# A Three-Helix Face on the Sugar-Binding Region of a *Porphyromonas* Glycosyltransferase

## The starting design and how it sat

The target was the sugar-binding region of a DXD-motif glycosyltransferase from *Porphyromonas*, a class of enzyme that transfers sugars from activated donors. The binder was a 75-residue helical miniprotein. Every structure and every ranking described here was computed; none was measured at the bench.

Target sequence: MKPKSYYEGLLPQPSLELAPIPKRIHQIYIGRSAHELAPEMQANIQHLRELNPEWEYRLWDEQAIETFVKEVYGEGVYHYYKMISPNYRAAQSDFVRYLLIYHFGGVYLDVKSTFYKPLDEVLTERDQFILYHWDNEGEGCYKGFGFFKDLPLTEFPYGEYHQGFVIGRAKHPILHAVIAEAMCRLDRYNPFTTGVGLLGVLRTTGPIMYSLTIEEAKRKLPEEQYRHIRSIEVLSGRISIYDDAGAFAHRKKLSNYHNQLAAVSLNGSERYTHYLHYFFYARWAMRVLMDKVNQRLHKG

Starting binder sequence: MDLKDFLSRFFAKIFIAVLNKKESFSQDDVEDVVKFYQVNGDNEKLKERLKKLLKEFDDKGDKYAKYFLNYYDDI

Predicted complex (target, then binder):
């Protein structure tokens, strides 16, 4: 089993030099060309660009991503990009958004997302890295989002950090740790313990891994770095242009990985794919029986 | 009916009964409901039974019920 320093060593070294977040906007659309986006998503992108005319914009397709990872990060990191199963384009996008911001800096957001106002009004010259969570405390469509048990309420009172927006300066130590942890989790991935589908992605490349890694990395930062990490609420941005129709309405327009029964990592675990349904069913059934027993013992 | 279908209905009934006796859902229930949909996602009758219960809890103001309804409502 490779040490954590192996994964850290695959990346360019992080910088502790304070610098403003570059005026770069990145979006990702893996799978098809940009002209296959729904018209309302194309209009959303145009609105975002008109709102931020001084910002450099790029929509990254699959070919551009593959070239970028291989040529900028090299074969070591490209190996882990290719280790992500093509059944999980969301996990590919998770990994690449971290790489884009670590290299270029700027603002990543999902193609379904936007901001209510110009980024020059959202961000300050002193911002180094931005954290935000779901608007999950009110009666809106995101009520209850992000509260997976991997993230205890004592440490994550507002649930997961939402990585549908990734905003930071280039070479930030937090993203260095996040990318290294993602590669480590891809290598060590076990579908029987980590899971498949939604939970498998969340725990490997997604917001569970992201949140846990960020809190660990924050504890190691010098105070001058730590004080420039700002938390913002979703009120500065809109998570989905479809949220008036329901929190997951975007799934009719984008791929949905939640029900996939395949291994997330091609680390050899894919050989078990045909058996994973039976295993997860049996474990779920066992948990159901244990919950019934526990409920009876508590009630009497 | 075959054995697999019988067992699925059996355990789903127990799962729903356990949830129905709770005053409110907990963080542990989030993962259990996600796993219910993962293993029973192709069974519309079982999904409809759970959805009915989740609507009752959402109407009572439960913290997690809306997430469960939105998460699988269109699948």
């Amino acid at each position: 089993m490779k040490p954590k320093s192996y994964y850290e060593g695959l990346l360019p070294q992080p910088s502790l030099e304070l610098a403003p977040i570059p005026k770069r906007i990145h979006q990702i659309y893996i799978g098809r060309s940009a002209h296959e986006l729904a018209p309302e998503m194309q209009a959303n992108i145009q609105h975002l660009r008109e709102l931020n005319p001084e910002w450099e914009y790029r929509l990254w397709d699959e070919q551009a991503i593959e070239t970028f990872v291989k040529e900028v990060y090299g074969e070591g990191v490209y190996h882990y990009y290719k280790m992500i199963s093509p059944n999980y384009r969301a996990a590919q996008s998770d990994f690449v958004r971290y790489l884009l911001i670590y290299h270029f800096g700027g603002v990543y957001l999902d193609v379904k997302s936007t901001f209510y106002k110009p980024l020059d009004e959202v961000l300050t010259e002193r911002d180094q890295f931005i954290l935000y969570h779901w608007d999950n405390e009110g009666e809106g469509c995101y009520k209850g989002f992000g509260f997976f048990k991997d993230l205890p309420l004592t440490e994550f009172p507002y649930g997961e950090y939402h990585q549908g927006f990734v905003i930071g300066r280039a070479k930030h130590p937090i993203l260095h740790a996040v990318i290294a942890e993602a590669m480590c989790r891809l290598d060590r991935y076990n579908p029987f313990t980590t899971g498949v589908g939604l939970l498998g992605v969340l725990r490997t490349t997604g917001p569970i891994m992201y949140s846990l890694t960020i809190e660990e990395a924050k504890r190691k930062l010098p105070e001058e770095q730590y004080r420039h990490i700002r938390s913002i609420e979703v009120l500065s941005g809109r998570i989905s242009i479809y949220d008036d129709a329901g929190a997951f309405a975007h799934r009719k327009k984008l791929s949905n990985y939640h029900n996939q029964l395949a291994a997330v990592s091609l680390n050899g675990s894919e050989r078990y794919t045909h058996y994973l349904h039976y295993f997860f069913y049996a474990r779920w059934a066992m948990r159901v029986l244990m919950d019934k027993v526990n409920q009876r013992l508590h009630k009497g | 009916m075959d054995l697999k279908d019988f067992l699925s209905r059996f355990f789903a009934k127990i799962f729903i009964a356990v949830l129905n006796k709770k005053e409110s859902f907990s963080q542990d229930d989030v993962e259990d409901v996600v796993k219910f949909y993962q293993v029973n996602g192709d069974n519309e009758k079982l999904k409809e039974r759970l959805k009915k219960l989740l609507k009752e809890f959402d109407d009572k103001g439960d913290k997690y019920a809306k997430y469960f309804l939105n998460y699988y409502d269109d699948i």

Three binder helices met the target. Helix 1 lay along a target helical surface, with Phe11, Ile14, Phe15 and Val18 touching target residues from Tyr281 and Trp284 to Lys292. Helix 2 crossed the middle. Its Gln27 and Val30 met target Phe148, its Val34 met target Leu198 and Leu199, and its Glu31 and Asp32 formed salt bridges with target Arg203 and Arg287. Helix 4 rested on a target loop, where binder Tyr64, Lys66, Tyr67 and Asn70 lay near Cys141, Lys143 and Phe145.

## Helix 2 at the aromatic patch

The first design carried Val39Leu. In the starting design, binder Val39 touched target Tyr281 and Trp284.

The substitution was superior by the score, with higher predicted affinity, and it became the best design so far. Leu39 kept both aromatic contacts and added target Phe280. The likely reason is size: leucine offers more apolar surface than valine to a cluster of aromatic rings.

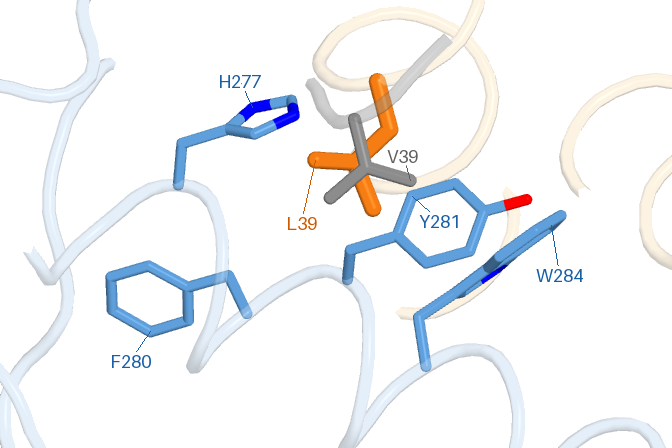
Close-up of Val39Leu near target His277, Phe280, Tyr281 and Trp284, with the old side chain gray, the new one orange and the target's residues blue. Dashes in these pictures mark polar contacts in a single prediction; a bond that most other predictions lack is treated as absent in the text.

## Helices 1, 2 and 4 in combination

The next design combined Lys21Ser + Gln38Asn + Glu44Gln + Tyr71Glu. Lys21 had only marginal contact with target Gln295, and Glu44 had no lasting one. The side chain of Gln38 hydrogen-bonded to the backbone of target Val196 and touched Asn259 and Leu261, while Tyr71 lay against target Leu198 and His258.

Predicted affinity was far lower, so the Leu39 design remained the reference. The model gave no dependable placement for this variant, and its new contacts cannot be described. Replacing an aromatic residue with a charged one beside Leu198 may have contributed, but the four changes were never separated.

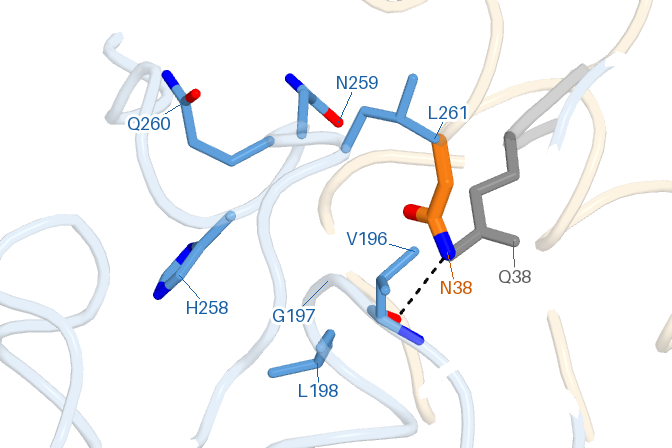
Close-up of Gln38Asn near target Val196, Gly197, Leu198, His258, Asn259, Gln260 and Leu261.

Ser8Phe + Phe11Ile + Lys21Ile + Asp32Leu came next. Ser8 made a backbone hydrogen bond to target Tyr281, and Phe11 covered Tyr281, Trp284, Ala285 and Leu289. Lys21 was again marginal. Asp32 paired with target Arg287, made a backbone hydrogen bond to Trp284, and sat near the like-charged Asp291.

By the score this design was far inferior and was not carried forward. Again the model settled on no trustworthy arrangement. One plausible factor is that leucine has no charge with which to pair with Arg287, though any of the other three substitutions could also have mattered.

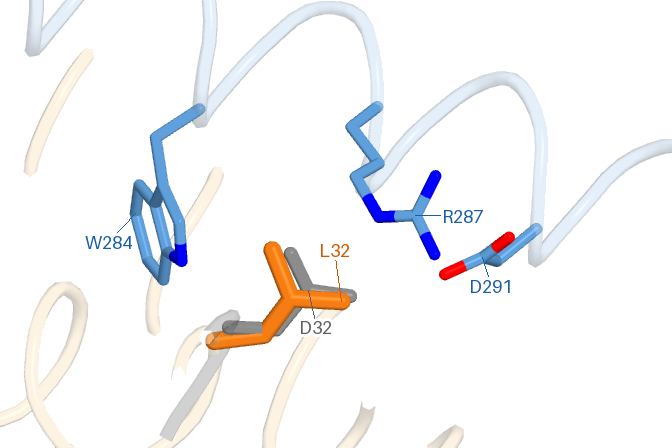
Close-up of Asp32Leu, with the variant laid onto the earlier design's pose, near target Trp284, Arg287 and Asp291.

The following design held Gln27Met + Phe36Val + Gly61Tyr + Tyr64Phe. Gln27 touched target Phe147, Phe148, Lys149 and Leu153, and its side chain hydrogen-bonded to the backbone of Phe148 and Leu151. Phe36 lay on target Trp284, Gly61 was at the margin of Lys143, and Tyr64 covered Phe147.

The result was far inferior, leaving the best design so far unchanged. Met27 kept Phe148 and Lys149 but lost the hydrogen bonds. Val36 met Phe280 and Tyr281 instead of Trp284, Tyr61 found no lasting partner, and Phe64 held Phe147 and added Leu153. The whole binder also moved, and Phe11 lost Ala285 and Leu289. The smaller, non-aromatic Val36 may have weakened the hold on Trp284, but the shift prevents a firm assignment.

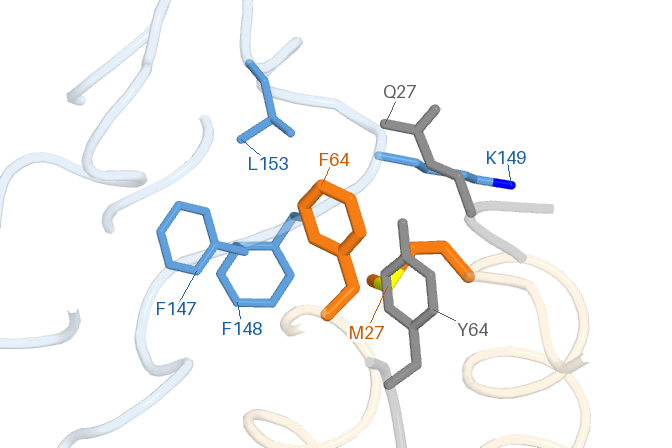
Close-up of Gln27Met and Tyr64Phe, with the old binder laid onto the new pose, near target Phe147, Phe148, Lys149 and Leu153.

Another combination was Val34Trp + Lys35Ile + Gly61Glu + Tyr67Val. Val34 touched target Leu198 and Leu199. Lys35 lay on Trp284 with the like-charged Arg283 nearby, Gly61 was marginal at Lys143, and Tyr67 touched Gly144 and Phe145.

This design, too, fell far below the reference in predicted affinity and was set aside. Trp34 kept only Leu198, and Ile35 stayed on Trp284. Glu61 formed a salt bridge with Lys143 but sat near the like-charged Glu139. Val67 still reached Gly144 and Phe145. Elsewhere, binder Gln27 and Val30 lost some of their contacts with the target's phenylalanine loop. The contacts do not show which substitution was responsible.

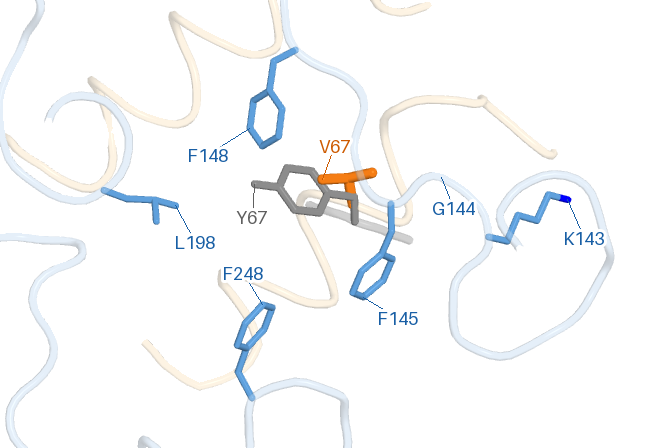
Close-up of Tyr67Val near target Lys143, Gly144, Phe145, Phe148, Leu198 and Phe248.

Next were Phe15Trp + Glu31Asp + Lys35Trp + Asn40Ser. Phe15 touched target Trp284 and Val288. Glu31 paired with Arg203 and lay on Leu199, Lys35 occupied Trp284 near Arg283, and Asn40 only grazed Trp284.

The score placed the design far behind, and none of its substitutions was retained. Trp15 kept Trp284 but not Val288, and Ser40 touched nothing lasting. Asp31 paired with Lys149 rather than Arg203, while Trp35 moved to Gly195, Leu276 and Phe280. The binder had shifted, taking Phe11 and Ile14 off several helix contacts. Aspartate's shorter side chain may have made Arg203 harder to reach, although the shift could have done the same.

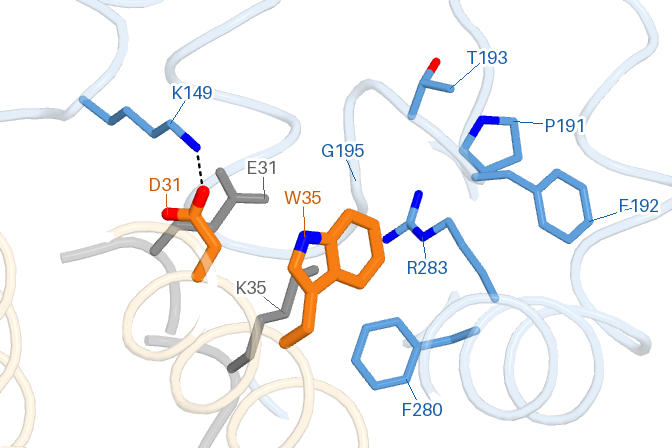
Close-up of Lys35Trp and Glu31Asp near target Lys149, Pro191, Phe192, Thr193, Gly195, Phe280 and Arg283.

The last of this group joined Asp42Phe + Lys63Asp + Asn70Val + Tyr71Thr. Asp42 had no steady contact, and Lys63 lay on target Phe147. The side chain of Asn70 hydrogen-bonded to the backbone of Cys141 and touched Phe145, and Tyr71 covered Leu198 and His258.

Predicted affinity dropped by a large margin, and the Leu39 design was kept. Phe42 remained without a partner, Asp63 moved to Lys143 and Gly144, and Thr71 stayed at Leu198 and His258. Val70 touched Phe145, Phe248 and Arg251, but its nonpolar side chain could not replace the hydrogen bond to Cys141. That loss may have counted, though the binder also shifted.

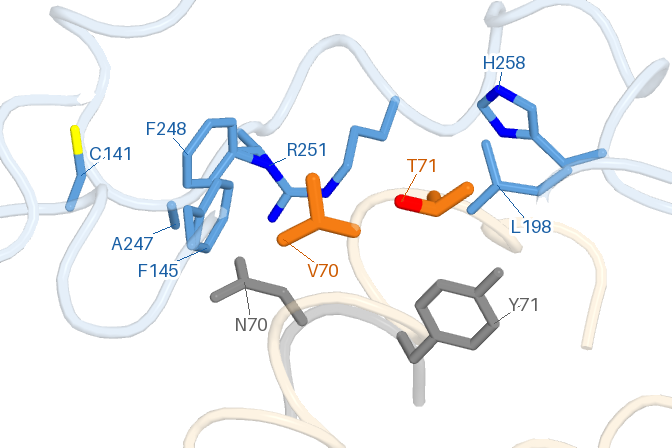
Close-up of Asn70Val and Tyr71Thr near target Cys141, Phe145, Leu198, Ala247, Phe248, Arg251 and His258.

## Residue 18 on helix 1

Val18Phe was made alone. Val18 touched target Asp291, Lys292 and Gln295 and made a backbone hydrogen bond to Gln295.

The design was far inferior by the score and was not adopted. Phe18 turned to Trp284 and Val288, the bond to Gln295 was gone, and the binder shifted. Phenylalanine was probably too bulky for this position.

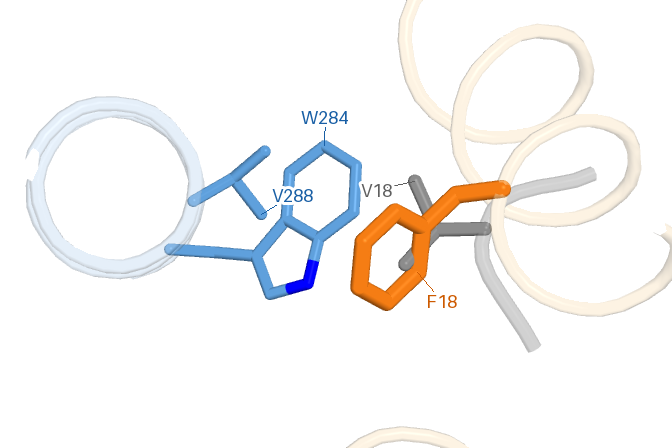
Close-up of Val18Phe, with the old binder laid onto the new pose, near target Trp284 and Val288.

## Helix 4 at the cysteine and lysine loop

Ile14Met + Val34Ile + Lys66His + Asn70Arg touched all three contacting helices. Ile14 lay on target Val288 and Lys292, and Val34 on Leu198 and Leu199. Lys66 touched Gly140, Cys141 and Lys143. Asn70 made its side-chain hydrogen bond to the backbone of Cys141 and touched Phe145.

This combination was superior by the score, and all four substitutions joined Leu39 in the best design so far. Met14 added Leu289, and Ile34 added Phe148. His66 kept Cys141 and Lys143 and hydrogen-bonded to the backbone of Lys143. Arg70 touched Cys141, Phe145 and Phe248 and hydrogen-bonded to the backbone of Asp243. Arginine's length and polarity plausibly helped it do both, but the gain belongs to the group, since no member was tested alone.

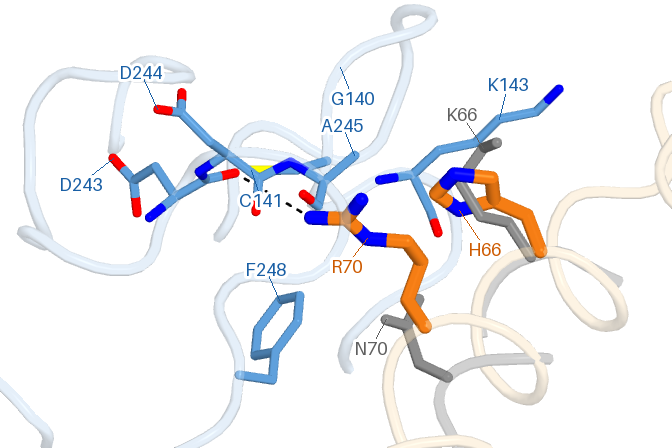
Close-up of Asn70Arg and Lys66His near target Gly140, Cys141, Lys143, Asp243, Asp244, Ala245 and Phe248.

## Helix 1 revisited

Val18Phe was then made on the new background, where Val18 had the same contacts with Asp291, Lys292 and Gln295.

It was inferior by the score, plainly but less drastically than before, and Val18 was kept. Phe18 made only slight contact with Trp284, Arg287 and Asp291, while neighboring Met14 and Phe15 lost some of their own contacts. Excess bulk again fits the result.

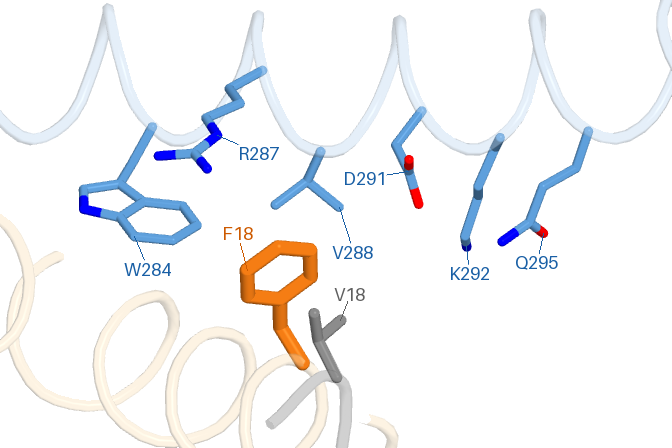
Close-up of Val18Phe near target Trp284, Arg287, Val288, Asp291, Lys292 and Gln295.

Leu7Met + Lys21Glu + Glu31Asp + Lys63Pro followed. Leu7 made a backbone hydrogen bond to target Tyr281, and Lys21 touched Gln295. Glu31 now paired with both Lys149 and Arg203, and Lys63 touched Lys143, Gly144 and Phe147.

Predicted affinity was far lower, and the reference stood. Met7 touched Tyr278 and Tyr281, Glu21 had no steady partner, Asp31 only skimmed Leu199, and Pro63 kept Gly144 alone. With the binder displaced, Met14 lost Val288, Leu289 and Lys292. The shorter acid at position 31 may have contributed, but it was not isolated here.

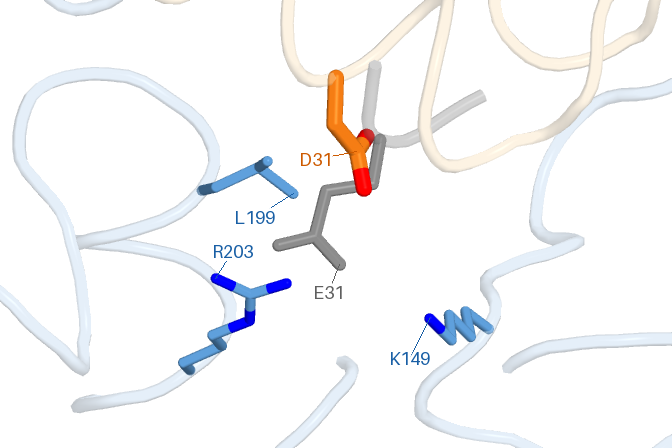
Close-up of Glu31Asp near target Lys149, Leu199 and Arg203.

## Glu31 and its basic partners

Glu31Asn was made by itself. Glu31 formed salt bridges with target Lys149 and Arg203 and touched Leu199, despite having the like-charged Asp150 nearby.

The design proved far inferior by the score, and Glu31 was retained. Asn31 had no steady target contact, and the binder shifted. Asparagine is neutral and cannot form either salt bridge, which probably accounts for much of the loss.

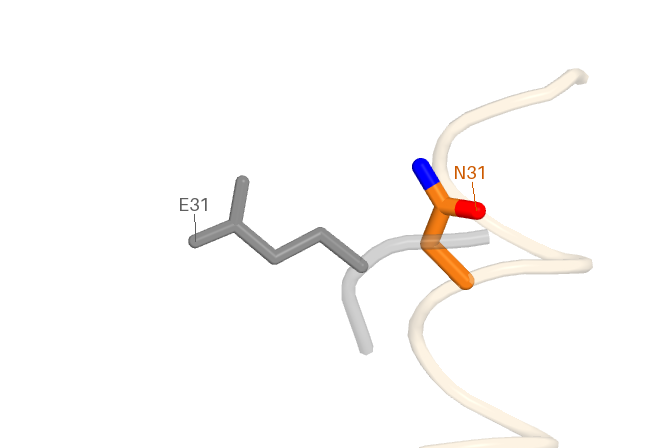
Close-up of Glu31Asn, with the old binder laid onto the new pose and no target residue close enough to be drawn.

## The polar edges of helix 2

Gln38Tyr was another single substitution. Gln38 used its side chain to hydrogen-bond to the backbone of target Val196 and Gln260, and it touched Asn259 and Leu261.

Predicted affinity was lower, so Gln38 stayed. Tyr38 hydrogen-bonded to the backbone of Val196, Leu198 and Leu199 and touched Val196, Gly197 and Asn259, but lost Gln260 and Leu261. With bonds both gained and lost, the contacts do not clearly explain the ranking.

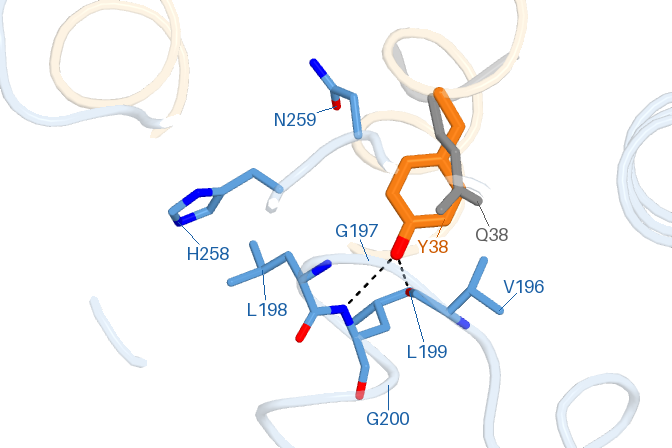
Close-up of Gln38Tyr near target Val196, Gly197, Leu198, Leu199, Gly200, His258 and Asn259.

At the other end of the helix, Gln27Pro replaced a residue that touched target Phe147, Phe148, Lys149 and Leu153 and whose side chain hydrogen-bonded to the backbone of Phe148 and Leu151.

The two designs were about equal by the score, and Gln27 was kept. Pro27 gave up the hydrogen bonds and Leu153 but still touched Phe147, Phe148 and Lys149. Those remaining contacts may have offset the loss.

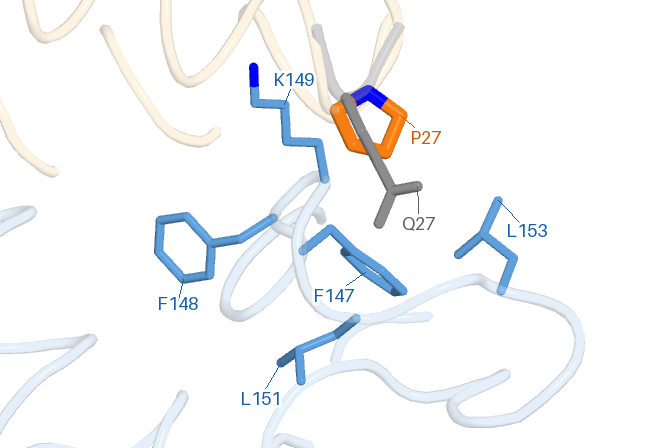
Close-up of Gln27Pro near target Phe147, Phe148, Lys149, Leu151 and Leu153.

## The helix 4 tyrosines

Tyr67Val was tested alone on the best design so far, in which Tyr67 touched target Gly144 and Phe145.

It was far inferior by the score and was not carried forward. Val67 still touched both residues, yet the binder shifted and Met14 lost Val288, Leu289 and Lys292. Valine lacks tyrosine's aromatic ring and hydroxyl, which may matter here, but the local contacts alone do not explain so large a drop.

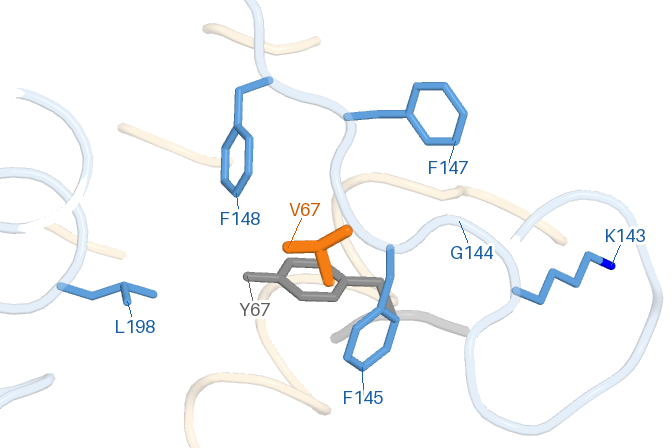
Close-up of Tyr67Val near target Lys143, Gly144, Phe145, Phe147, Phe148 and Leu198.

Ser8Ala + Glu31Asp + Gly61Thr + Tyr64Glu was the closing combination. Ser8 and Gly61 made backbone hydrogen bonds to target Tyr281 and Lys143, respectively. Glu31 held its two salt bridges, and Tyr64 lay on Phe147.

Predicted affinity was far lower, and the substitutions were dropped. No reliable placement emerged, so the new contacts are unknown. Putting a charge in place of an aromatic ring against Phe147 may have hurt, but the combination hides each share.

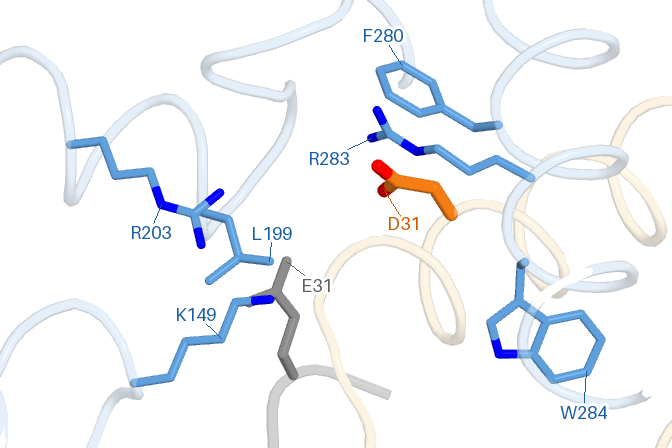
Close-up of Glu31Asp, with the variant laid onto the earlier design's pose, near target Lys149, Leu199, Arg203, Phe280, Arg283 and Trp284.

## The final design

The overall best design carried Ile14Met + Val34Ile + Val39Leu + Lys66His + Asn70Arg. It was superior to the starting design by the score, and its interface was modelled with confidence.

Final binder sequence: MDLKDFLSRFFAKMFIAVLNKKESFSQDDVEDVIKFYQLNGDNEKLKERLKKLLKEFDDKGDKYAHYFLRYYDDI

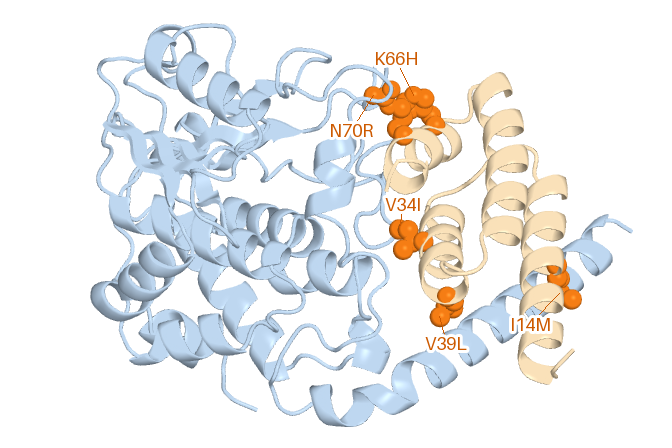
The whole final complex, with the target pale blue, the binder pale orange and the side chains that differ from the start shown as orange spheres.

## What this target wants from a binder

The predictions favor an apolar side chain on helix 2 facing target Phe280, Tyr281 and Trp284. Leucine at position 39 was better than valine there, on its own evidence. They also favor a compact residue at position 18, where phenylalanine ranked lower on both backgrounds.

Glutamate at position 31 deserves protection because it can pair with target Lys149 and Arg203. Neutral asparagine was far worse alone. Aspartate appeared only in combinations that fared badly, so its own cost is uncertain. Tyrosine at position 67 should also stay: valine was far worse alone, even though it kept the nearby contacts.

At position 38, glutamine is preferred to tyrosine; asparagine was tried only within a poor combination. Position 27 looks more tolerant, since proline matched glutamine.

Methionine at 14, isoleucine at 34, histidine at 66 and arginine at 70 are favored as a set, with their individual shares unknown. Together they suggest apolar contact with the target's helix and leucines, and polar side chains that can reach the loop backbone near Lys143 and Asp243. More tentatively, the poor combinations advise against giving up Asp32, which pairs with target Arg287, or placing acids at the aromatic positions 64 and 71.